Client: The target is a Clostridia restriction endonuclease type IV Mrr domain-containing protein, possibly just one domain of it: MGEVTRILAALKTVRPSPTCEEYDLHHLVAQALEKAGIPFTHEAHLEKGARIDFLAGTIGIEVKKRAARATIMKQIGRYLDSASVSCLIVATRHGVDLPAKLHGKPVYTVCLSRNWGIAI

The starting antibody Fv is: VH: EVQLVESGGGLVQPGGSLRLSCVASGFTFSDYGFNWVRQAPGKGLEWLSYIDDDSRDIYYADSVKGRFTISRDNAKNSMYLQMNSLRAEDTAVYYCVRDLPLETELSEEDTENSWGQGTLVTVSS VL: DIVMTQSPLSLPVTPGEPASISCRSSQSFGPVLAKFIDWYLQKPGQSPQLLIYLLSKRASGVPDRFSGSGSGTDFTLKISRVEAEDVGVYYCMQAYDNPTFGQGTRLEIK

A model of the two together, with the target as the first chain:
């Protein structure tokens, strides 16, 4: 998708410091999306009380300092069950391996720490 | 070195309540999610609950949902389990367990032993 | 819930010999999801400790005689040469959904 590609490109400009907390990561992501001219809702409400970090059109973005092993699949599955979400981008400080599809919808991953290795 | 120390176990009657605490040291507490896991005497392991680093995502096993409440206080490096409406089948050693991150590149600290010593809860008339 | 079934439940081993513990899941895992399989060791009188994570990676301080593998519904922990310090109960665990553990395999020196 062209819009997903634009969002992924924006996220690749995010350069978190080693001491960034999850709140700081949200701020950096918001700035990157704004700079790229991508409209979004921060802390978007979904069905059944679920709340996703960012929603840009129907593209969900979840930002985590660390992916939780015990519950990550349940969390992202809940977002993908929403009719408001057509695909999900999971942005974490360090890389994770997630299925490319879950609940019939695409899943993308971004390793924010790897961005330091990219000359910009 | 990672250290997790549970406390608050003891003897309680059926229908009673108990609050378990877990105090952590040797790592940045706010970087991790946490689990409660129990082991009935002579039995295997049962996962009970999870809380993420900022208390936004909380999950429970069906066996304890509605009776147990997990919480954390990052300023005190502490996690808690409030147990209400206790039953005989809740008799177990309760472990505080630091969640293992899913990242493909983990540090030695991330994979260090991260279970507490456990605290015994006995529910008996 | 995903059921994890271990075999054998009791495993007497002569020191220096290899050992193998099987874990079968009630749900098939593809290659990415198989990385949600971990192994724990509970030595006598101790709490469990992480042994293998992400299917095949050894936790900090775990000797290279321990290895994990598997795919689909079948997962295996192998010990190439059992030592006396390896006695205890071994648990497989899946973290794909609400975590569930196998019943445990008690490894004893005979």
């Amino acid at each position: 998708m062209g819009e997903v590609t634009r969002i992924l490109a924006a996220l690749k400009t995010v350069r978190p410091s080693p001491t960034c907390e999850e709140y700081d990561l949200h701020h950096l992501v918001a700035q990157a999306l704004e700079k790229a001219g991508i409209p979004f809702t921060h802390e978007a409400h979904l069905e059944k009380g679920a709340r996703i970090d960012f929603l840009a059109g129907t593209i969900g973005i979840e930002v985590k300092k660390r992916a939780a092993r015990a519950t990550i699949m349940k969390q992202i599955g809940r977002y993908l069950d929403s009719a408001s979400v057509s695909c999900l981008i999971v942005a974490t400080r360090h890389g994770v391996d997630l299925p490319a599809k879950l609940h019939g919808k695409p899943v993308y991953t971004v390793c924010l720490s790897r961005n330091w290795g990219i000359a910009i | 070195e990672v250290q997790l120390v549970e406390s608050g176990g003891g003897l309680v009657q059926p229908g009673g309540s108990l609050r378990l605490s877990c105090v952590a040291s040797g790592f940045t507490f706010s970087d991790y999610g946490f689990n409660w896991v129990r082991q009935a005497p002579g039995k295997g392991l049962e996962w009970l609950s999870y809380i993420d680093d900022d208390s936004r995502d909380i999950y429970y096993a069906d066996s304890v949902k509605g009776r147990f409440t997990i919480s954390r206080d990052n300023a005190k490096n502490s996690m808690y389990l409030q147990m209400n409406s206790l039953r005989a089948e809740d008799t177990a050693v309760y472990y505080c367990v630091r969640d293992l991150p899913l990242e493909t590149e983990l540090s030695e600290e991330d994979t260090e032993n991260s279970w507490g010593q456990g605290t015994l809860v006995t529910v008996s008339s | 819930d995903i059921v994890m079934t271990q075999s054998p439940l009791s495993l007497p081993v002569t020191p220096g010999e290899p050992a193998s513990i099987s874990c079968r899941s009630s749900q098939s895992f593809g290659p990415v999801l198989a990385k949600f399989i971990d192994w724990y060791l509970q030595k006598p009188g101790q709490s469990p400790q992480l042994l293998i994570y992400l299917l095949s990676k050894r936790a900090s301080g775990v000797p290279d005689r321990f290895s994990g593998s598997g795919s689909g519904t079948d997962f295996t922990l192998k010990i190439s040469r059992v030592e006396a310090e390896d006695v205890g109960v071994y648990y497989c665990m899946q973290a794909y959904d609400n975590p569930t553990f196998g019943q445990g395999t008690r490894l004893e020196i005979k």

Where do they meet?

Consultant: Mainly along target Lys65 to Lys74, a loop running into a helix, and at a second loop, His94 to Pro99. Antibody residues carry H: or L: for heavy or light chain, target residues have no prefix, and numbering is sequential along each chain. Every structure and binding effect here comes from computational prediction, not measurement.

Client: What does H:p.Asp99Lys do?

Consultant: H:Asp99, in CDR-H3, hydrogen-bonds to the backbone of Arg69 and Ala70. The mutant is a far poorer predicted binder, so the starting design remains the incumbent, our best so far. No reliable pose emerges. Lysine probably fails to replace the acid as a hydrogen-bond acceptor, and it brings positive charge near Arg69.

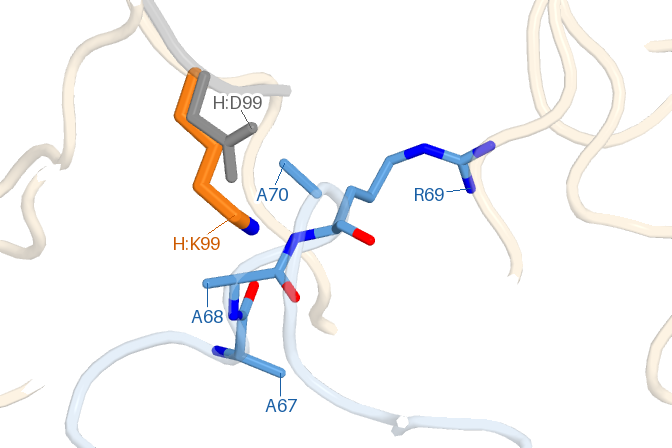
H:p.Asp99Lys is overlaid on the earlier pose beside target Ala67 to Ala70, with the old side chain gray, the new one orange and target residues blue. In every panel, a dashed line is a polar contact in that particular model; the discussion ignores those that don't recur across predictions.

Client: How about combining H:p.Asp31Gly, H:p.Tyr59Glu, H:p.Glu103Ile and L:p.Tyr96Val?

Consultant: H:Asp31 forms a salt bridge with Lys65, though it lies near the like-charged Glu21. H:Tyr59 rests against Thr71 and Lys74, H:Glu103 pairs with Arg66 and touches His94, and L:Tyr96 contacts Met73. This mutant is expected to be a much weaker binder than the incumbent, and its placement is uncertain. Removing salt bridges and aromatic surface together may be responsible, but no single mutation can be blamed.

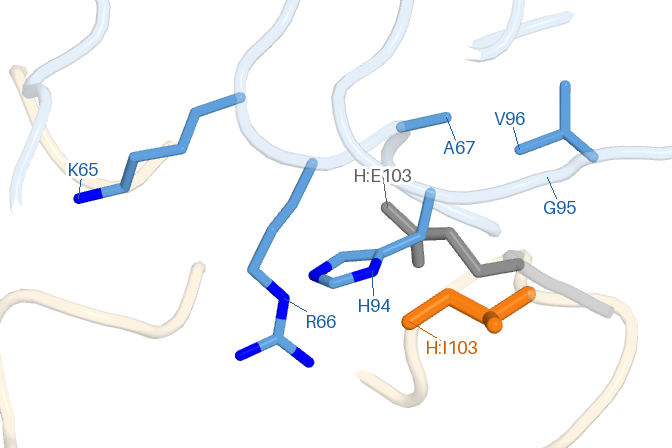
H:p.Glu103Ile is shown with target Lys65 to Ala67 and His94 to Val96.

Client: And H:p.Asp99Glu?

Consultant: This again replaces the aspartate that holds the Arg69 and Ala70 backbone. The mutant is a better predicted binder and becomes the incumbent. Glutamate keeps those hydrogen bonds and adds packing against Ala68 and Arg69, so its extra methylene plausibly improves the fit while preserving the charge. The gain comes despite lost salt bridges from H:Arg56 to Glu43 and from H:Asp57 to Lys64.

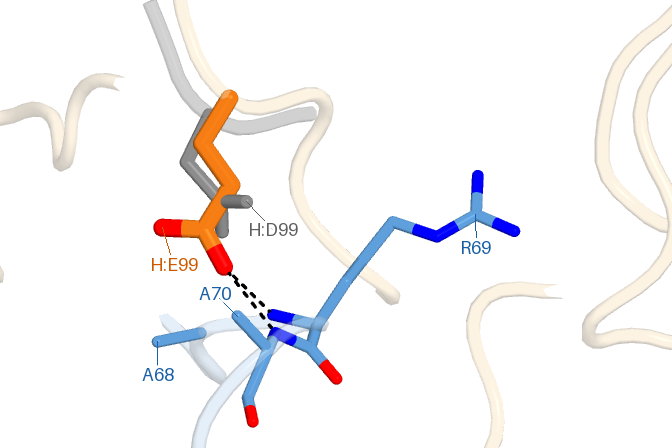
H:p.Asp99Glu is shown with target Ala68, Arg69 and Ala70.

Client: What happens with H:p.Leu102Phe, H:p.Glu105Asn, H:p.Asp110Glu and L:p.Ala95Ser together?

Consultant: In the incumbent, H:Leu102 lies against Ala67 and Arg69, H:Glu105 pairs with Arg114, H:Asp110 pairs with Arg66, and L:Ala95 only grazes Arg69. The result is expected to be a much stronger binder, so all four mutations carry forward.

H:Phe102 makes a backbone-to-backbone hydrogen bond with Ala67 and contacts Arg69 and Val96. H:Asn105 has no persistent partner, while H:Glu110 keeps the Arg66 salt bridge. L:Ser95 and the H:Leu100 backbone both gain hydrogen bonds to Arg69. A snugger, more polar setting for that arginine could explain the gain, although the individual contributions cannot be separated.

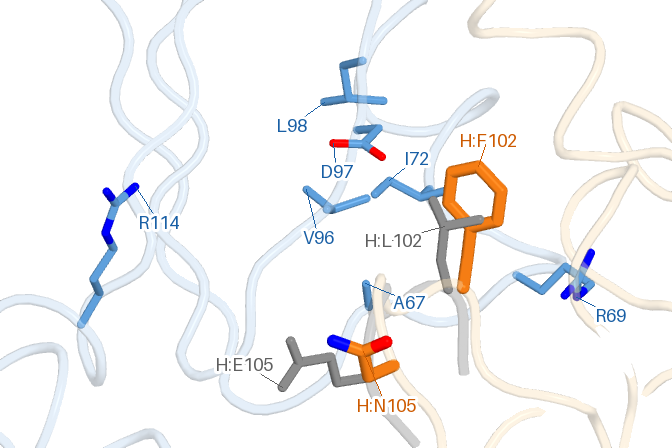
H:p.Leu102Phe and H:p.Glu105Asn appear with target residues including Ala67, Arg69, Val96 and Arg114.

Client: What about H:p.Glu103Pro?

Consultant: H:Glu103 now sits against Arg66, Ala67 and His94. Proline makes a far poorer predicted binder than the incumbent, with no dependable pose. Its ring restricts the backbone and removes an amide hydrogen, which may distort a stretch where both neighbours make backbone hydrogen bonds to the target.

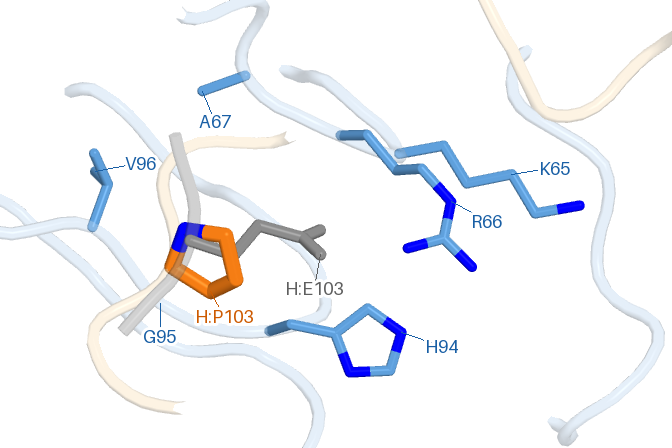
H:p.Glu103Pro is shown with target Lys65 to Ala67 and His94 to Val96.

Client: How does H:p.Glu99Arg fare?

Consultant: H:Glu99 contacts Ala68 and Arg69 and hydrogen-bonds to the backbone of Arg69 and Ala70. With arginine, the antibody is expected to be a far weaker binder, and the incumbent stays. The mutant cannot be placed reliably. Taken with lysine, it suggests that this spot suits an acidic acceptor and not a long, positive donor.

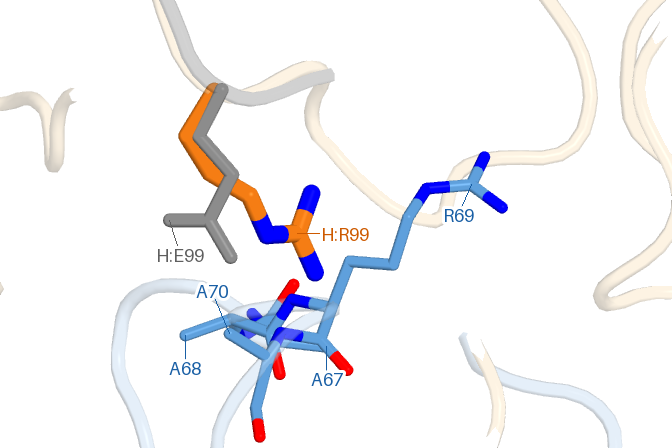
H:p.Glu99Arg is overlaid on the earlier pose beside target Ala67 to Ala70.

Client: And H:p.Tyr50Gln, in CDR-H2?

Consultant: H:Tyr50 leans on Ala70. The mutant is a poorer predicted binder and is set aside. Glutamine touches both Ala70 and Thr71, and elsewhere some contacts appear while H:Asp57 loses Thr71. The contacts do not explain the decline, though a rigid ring may support the interface better than a flexible amide.

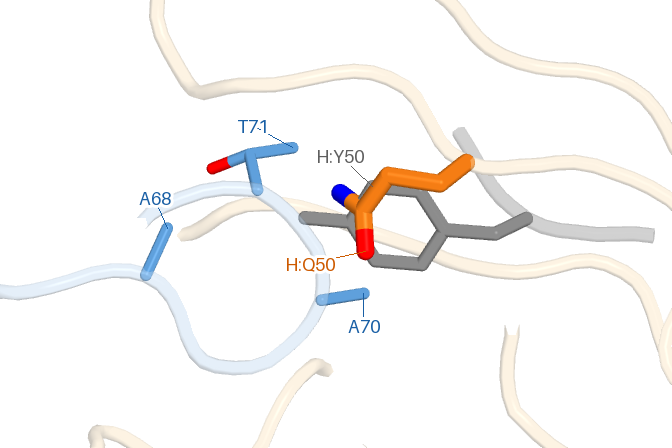
H:p.Tyr50Gln appears with target Ala68, Ala70 and Thr71.

Client: What comes of H:p.Asp57Arg, H:p.Glu103Pro, L:p.Val32Asn and L:p.Tyr96Trp?

Consultant: H:Asp57 touches Thr71, and H:Glu103 touches Arg66, Ala67 and His94. L:Val32 lies along Asp97, Leu98 and Pro99, and L:Tyr96 meets Met73. Against the incumbent, this is a much poorer predicted binder, without a trustworthy pose. The proline is damaging alone and could suffice, so we learn little about the other mutations.

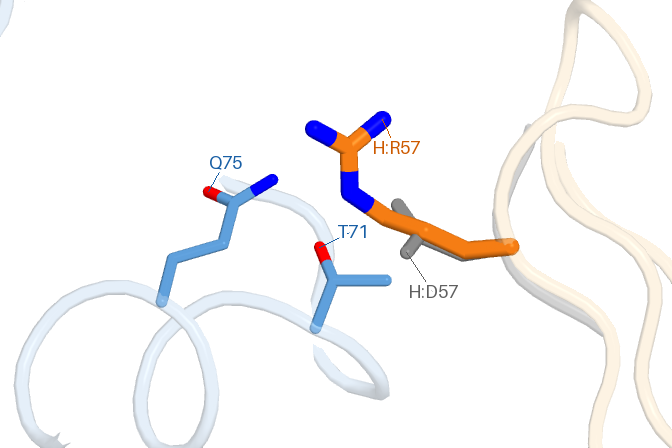
H:p.Asp57Arg is overlaid on the earlier pose beside target Thr71 and Gln75.

Client: How about H:p.Leu100Arg, H:p.Thr104Tyr, L:p.Leu33Tyr and L:p.Phe36Tyr?

Consultant: H:Leu100 holds Arg69 through packing and a backbone hydrogen bond, and H:Thr104 pairs backbones with Gly95. L:Leu33 contacts Met73 and Pro99, while L:Phe36 contacts Arg69 and Met73. The combination is expected to be a far weaker binder, leaving the incumbent in place. Its pose is unresolved. Every replacement is larger and one puts positive charge beside Arg69, so crowding or repulsion is plausible, but neither is isolated.

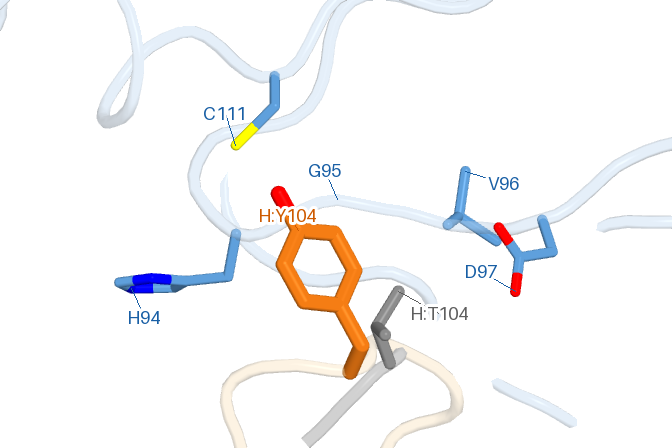
H:p.Thr104Tyr is overlaid on the earlier pose beside target His94 to Asp97 and Cys111.

Client: What does L:p.Phe36Ser do?

Consultant: This CDR-L1 ring spans Arg69 and Met73. Replacing it gives a far poorer predicted binder, so phenylalanine stays. Serine only brushes Arg69 and no longer reaches Met73. It is probably too small and polar to cover the methionine and the hydrocarbon part of the arginine.

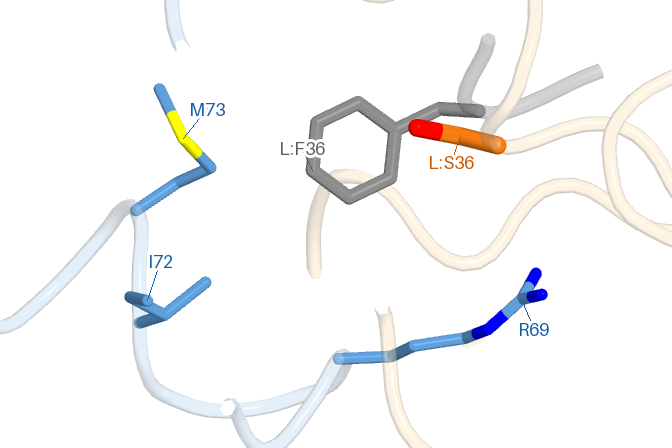
L:p.Phe36Ser is shown with target Arg69, Ile72 and Met73.

Client: And H:p.Glu103Asp?

Consultant: The incumbent's glutamate rests against Arg66, Ala67 and His94. This mutant is expected to be a stronger binder and takes over as incumbent. Aspartate retains that packing and adds a hydrogen bond to the Ala67 backbone. Nearby, H:Asn105 now touches His94 and pairs backbones with it. The shorter acid may let CDR-H3 settle against both target loops, without proline's backbone restriction.

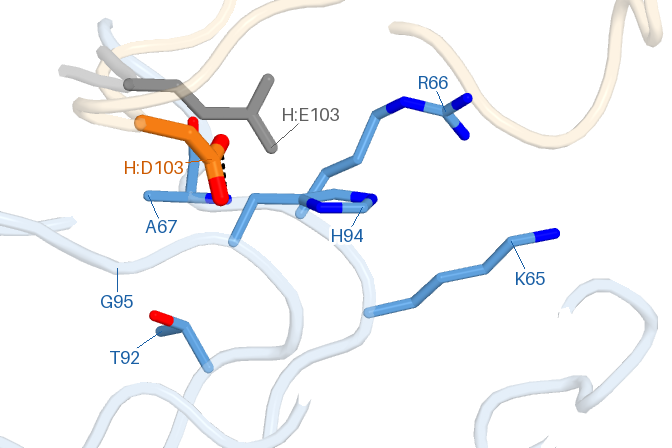
H:p.Glu103Asp appears with target residues including Arg66, Ala67 and His94.

Client: What about H:p.Asp57Ser?

Consultant: H:Asp57 sits against Thr71. The mutant is about as good a predicted binder as the incumbent, which is retained. Serine scarcely reaches Thr71, and H:Tyr50 loses its own contact with that residue, suggesting that this packing contributes little.

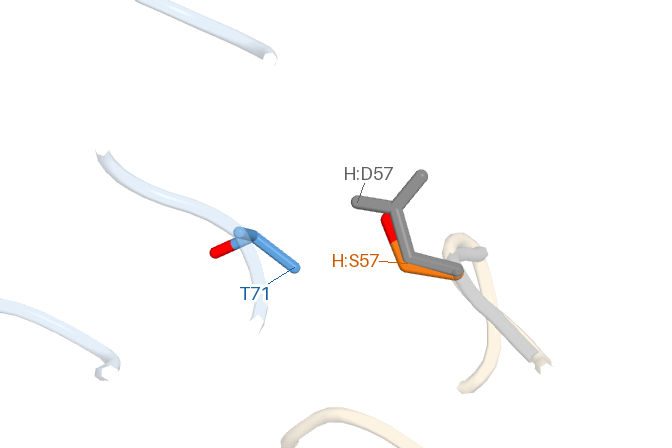
H:p.Asp57Ser is shown with target Thr71.

Client: How does L:p.Val32Arg fare?

Consultant: L:Val32 nestles against Asp97, Leu98 and Pro99. The arginine mutant is expected to be a much weaker binder and is dropped. It keeps those contacts and even adds a salt bridge to Asp97, so the contacts do not account for the loss. Confining a long, charged side chain and stripping away its water may cost more than the bridge returns.

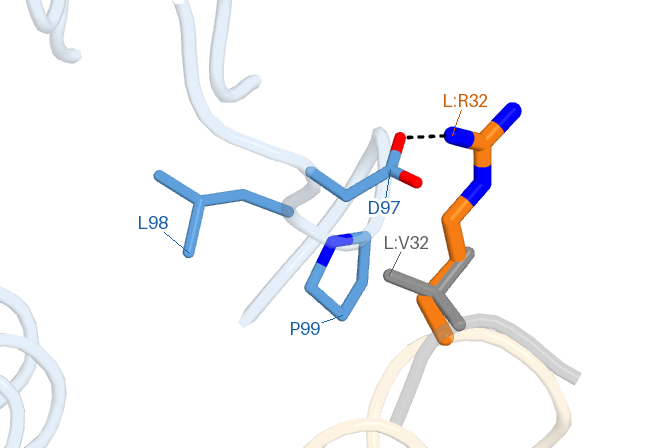
L:p.Val32Arg appears with target Asp97, Leu98 and Pro99.

Client: And H:p.Leu100Phe?

Consultant: H:Leu100 lies against Arg69 and hydrogen-bonds to it through its own backbone. Phenylalanine yields a poorer predicted binder, so leucine stays. The hydrogen bond survives, but the Arg69 packing disappears. H:Tyr32 also loses its packing against Arg66, although H:Asp31 and H:Phe102 gain contacts. The flat ring likely fits this space less well than branched leucine.

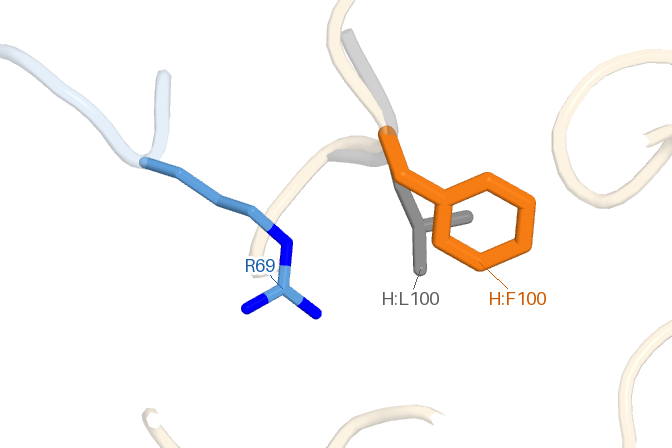
H:p.Leu100Phe is shown with target Arg69.

Client: Which design is best overall?

Consultant: The one carrying H:p.Asp99Glu, H:p.Leu102Phe, H:p.Glu103Asp, H:p.Glu105Asn, H:p.Asp110Glu and L:p.Ala95Ser. It is a far better predicted binder than the start, with a confidently modelled interface.

Its sequence is: VH: EVQLVESGGGLVQPGGSLRLSCVASGFTFSDYGFNWVRQAPGKGLEWLSYIDDDSRDIYYADSVKGRFTISRDNAKNSMYLQMNSLRAEDTAVYYCVRELPFDTNLSEEETENSWGQGTLVTVSS VL: DIVMTQSPLSLPVTPGEPASISCRSSQSFGPVLAKFIDWYLQKPGQSPQLLIYLLSKRASGVPDRFSGSGSGTDFTLKISRVEAEDVGVYYCMQSYDNPTFGQGTRLEIK

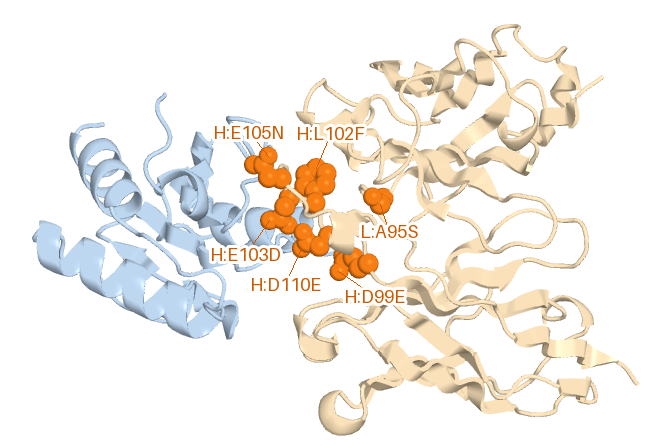
The whole final complex shows the target in pale blue and the antibody in pale orange, with side chains that differ from the start as orange spheres.

Client: So what does this target want from a binder?

Consultant: The predictions favor a close fit around Arg69. Glutamate at H:99 holds the target backbone, while H:Leu100, H:Phe102 and L:Phe36 supply packing, L:Ser95 a hydrogen bond and L:Asp38 a salt bridge. Support for H:Phe102 and L:Ser95 comes only from a combined mutant.

They also favor aspartate at H:103, within a CDR-H3 whose backbone pairs with Ala67, His94 and Gly95. In the final model, acids meet the target's basic residues: H:Asp31 at Lys65 and Arg66, H:Glu110 at Arg66, and L:Asp97 at Lys74. L:Lys35 pairs with target Asp97. Nonpolar or aromatic side chains at L:32, L:33, L:36 and L:96 cover the Met73 and Pro99 patch. Tyrosine is preferred to glutamine at H:50, whereas H:57 tolerates serine.

The predictions argue against positive charge at H:99, proline at H:103, phenylalanine at H:100, a small polar residue at L:36, and arginine at L:32, even though it offers a new salt bridge.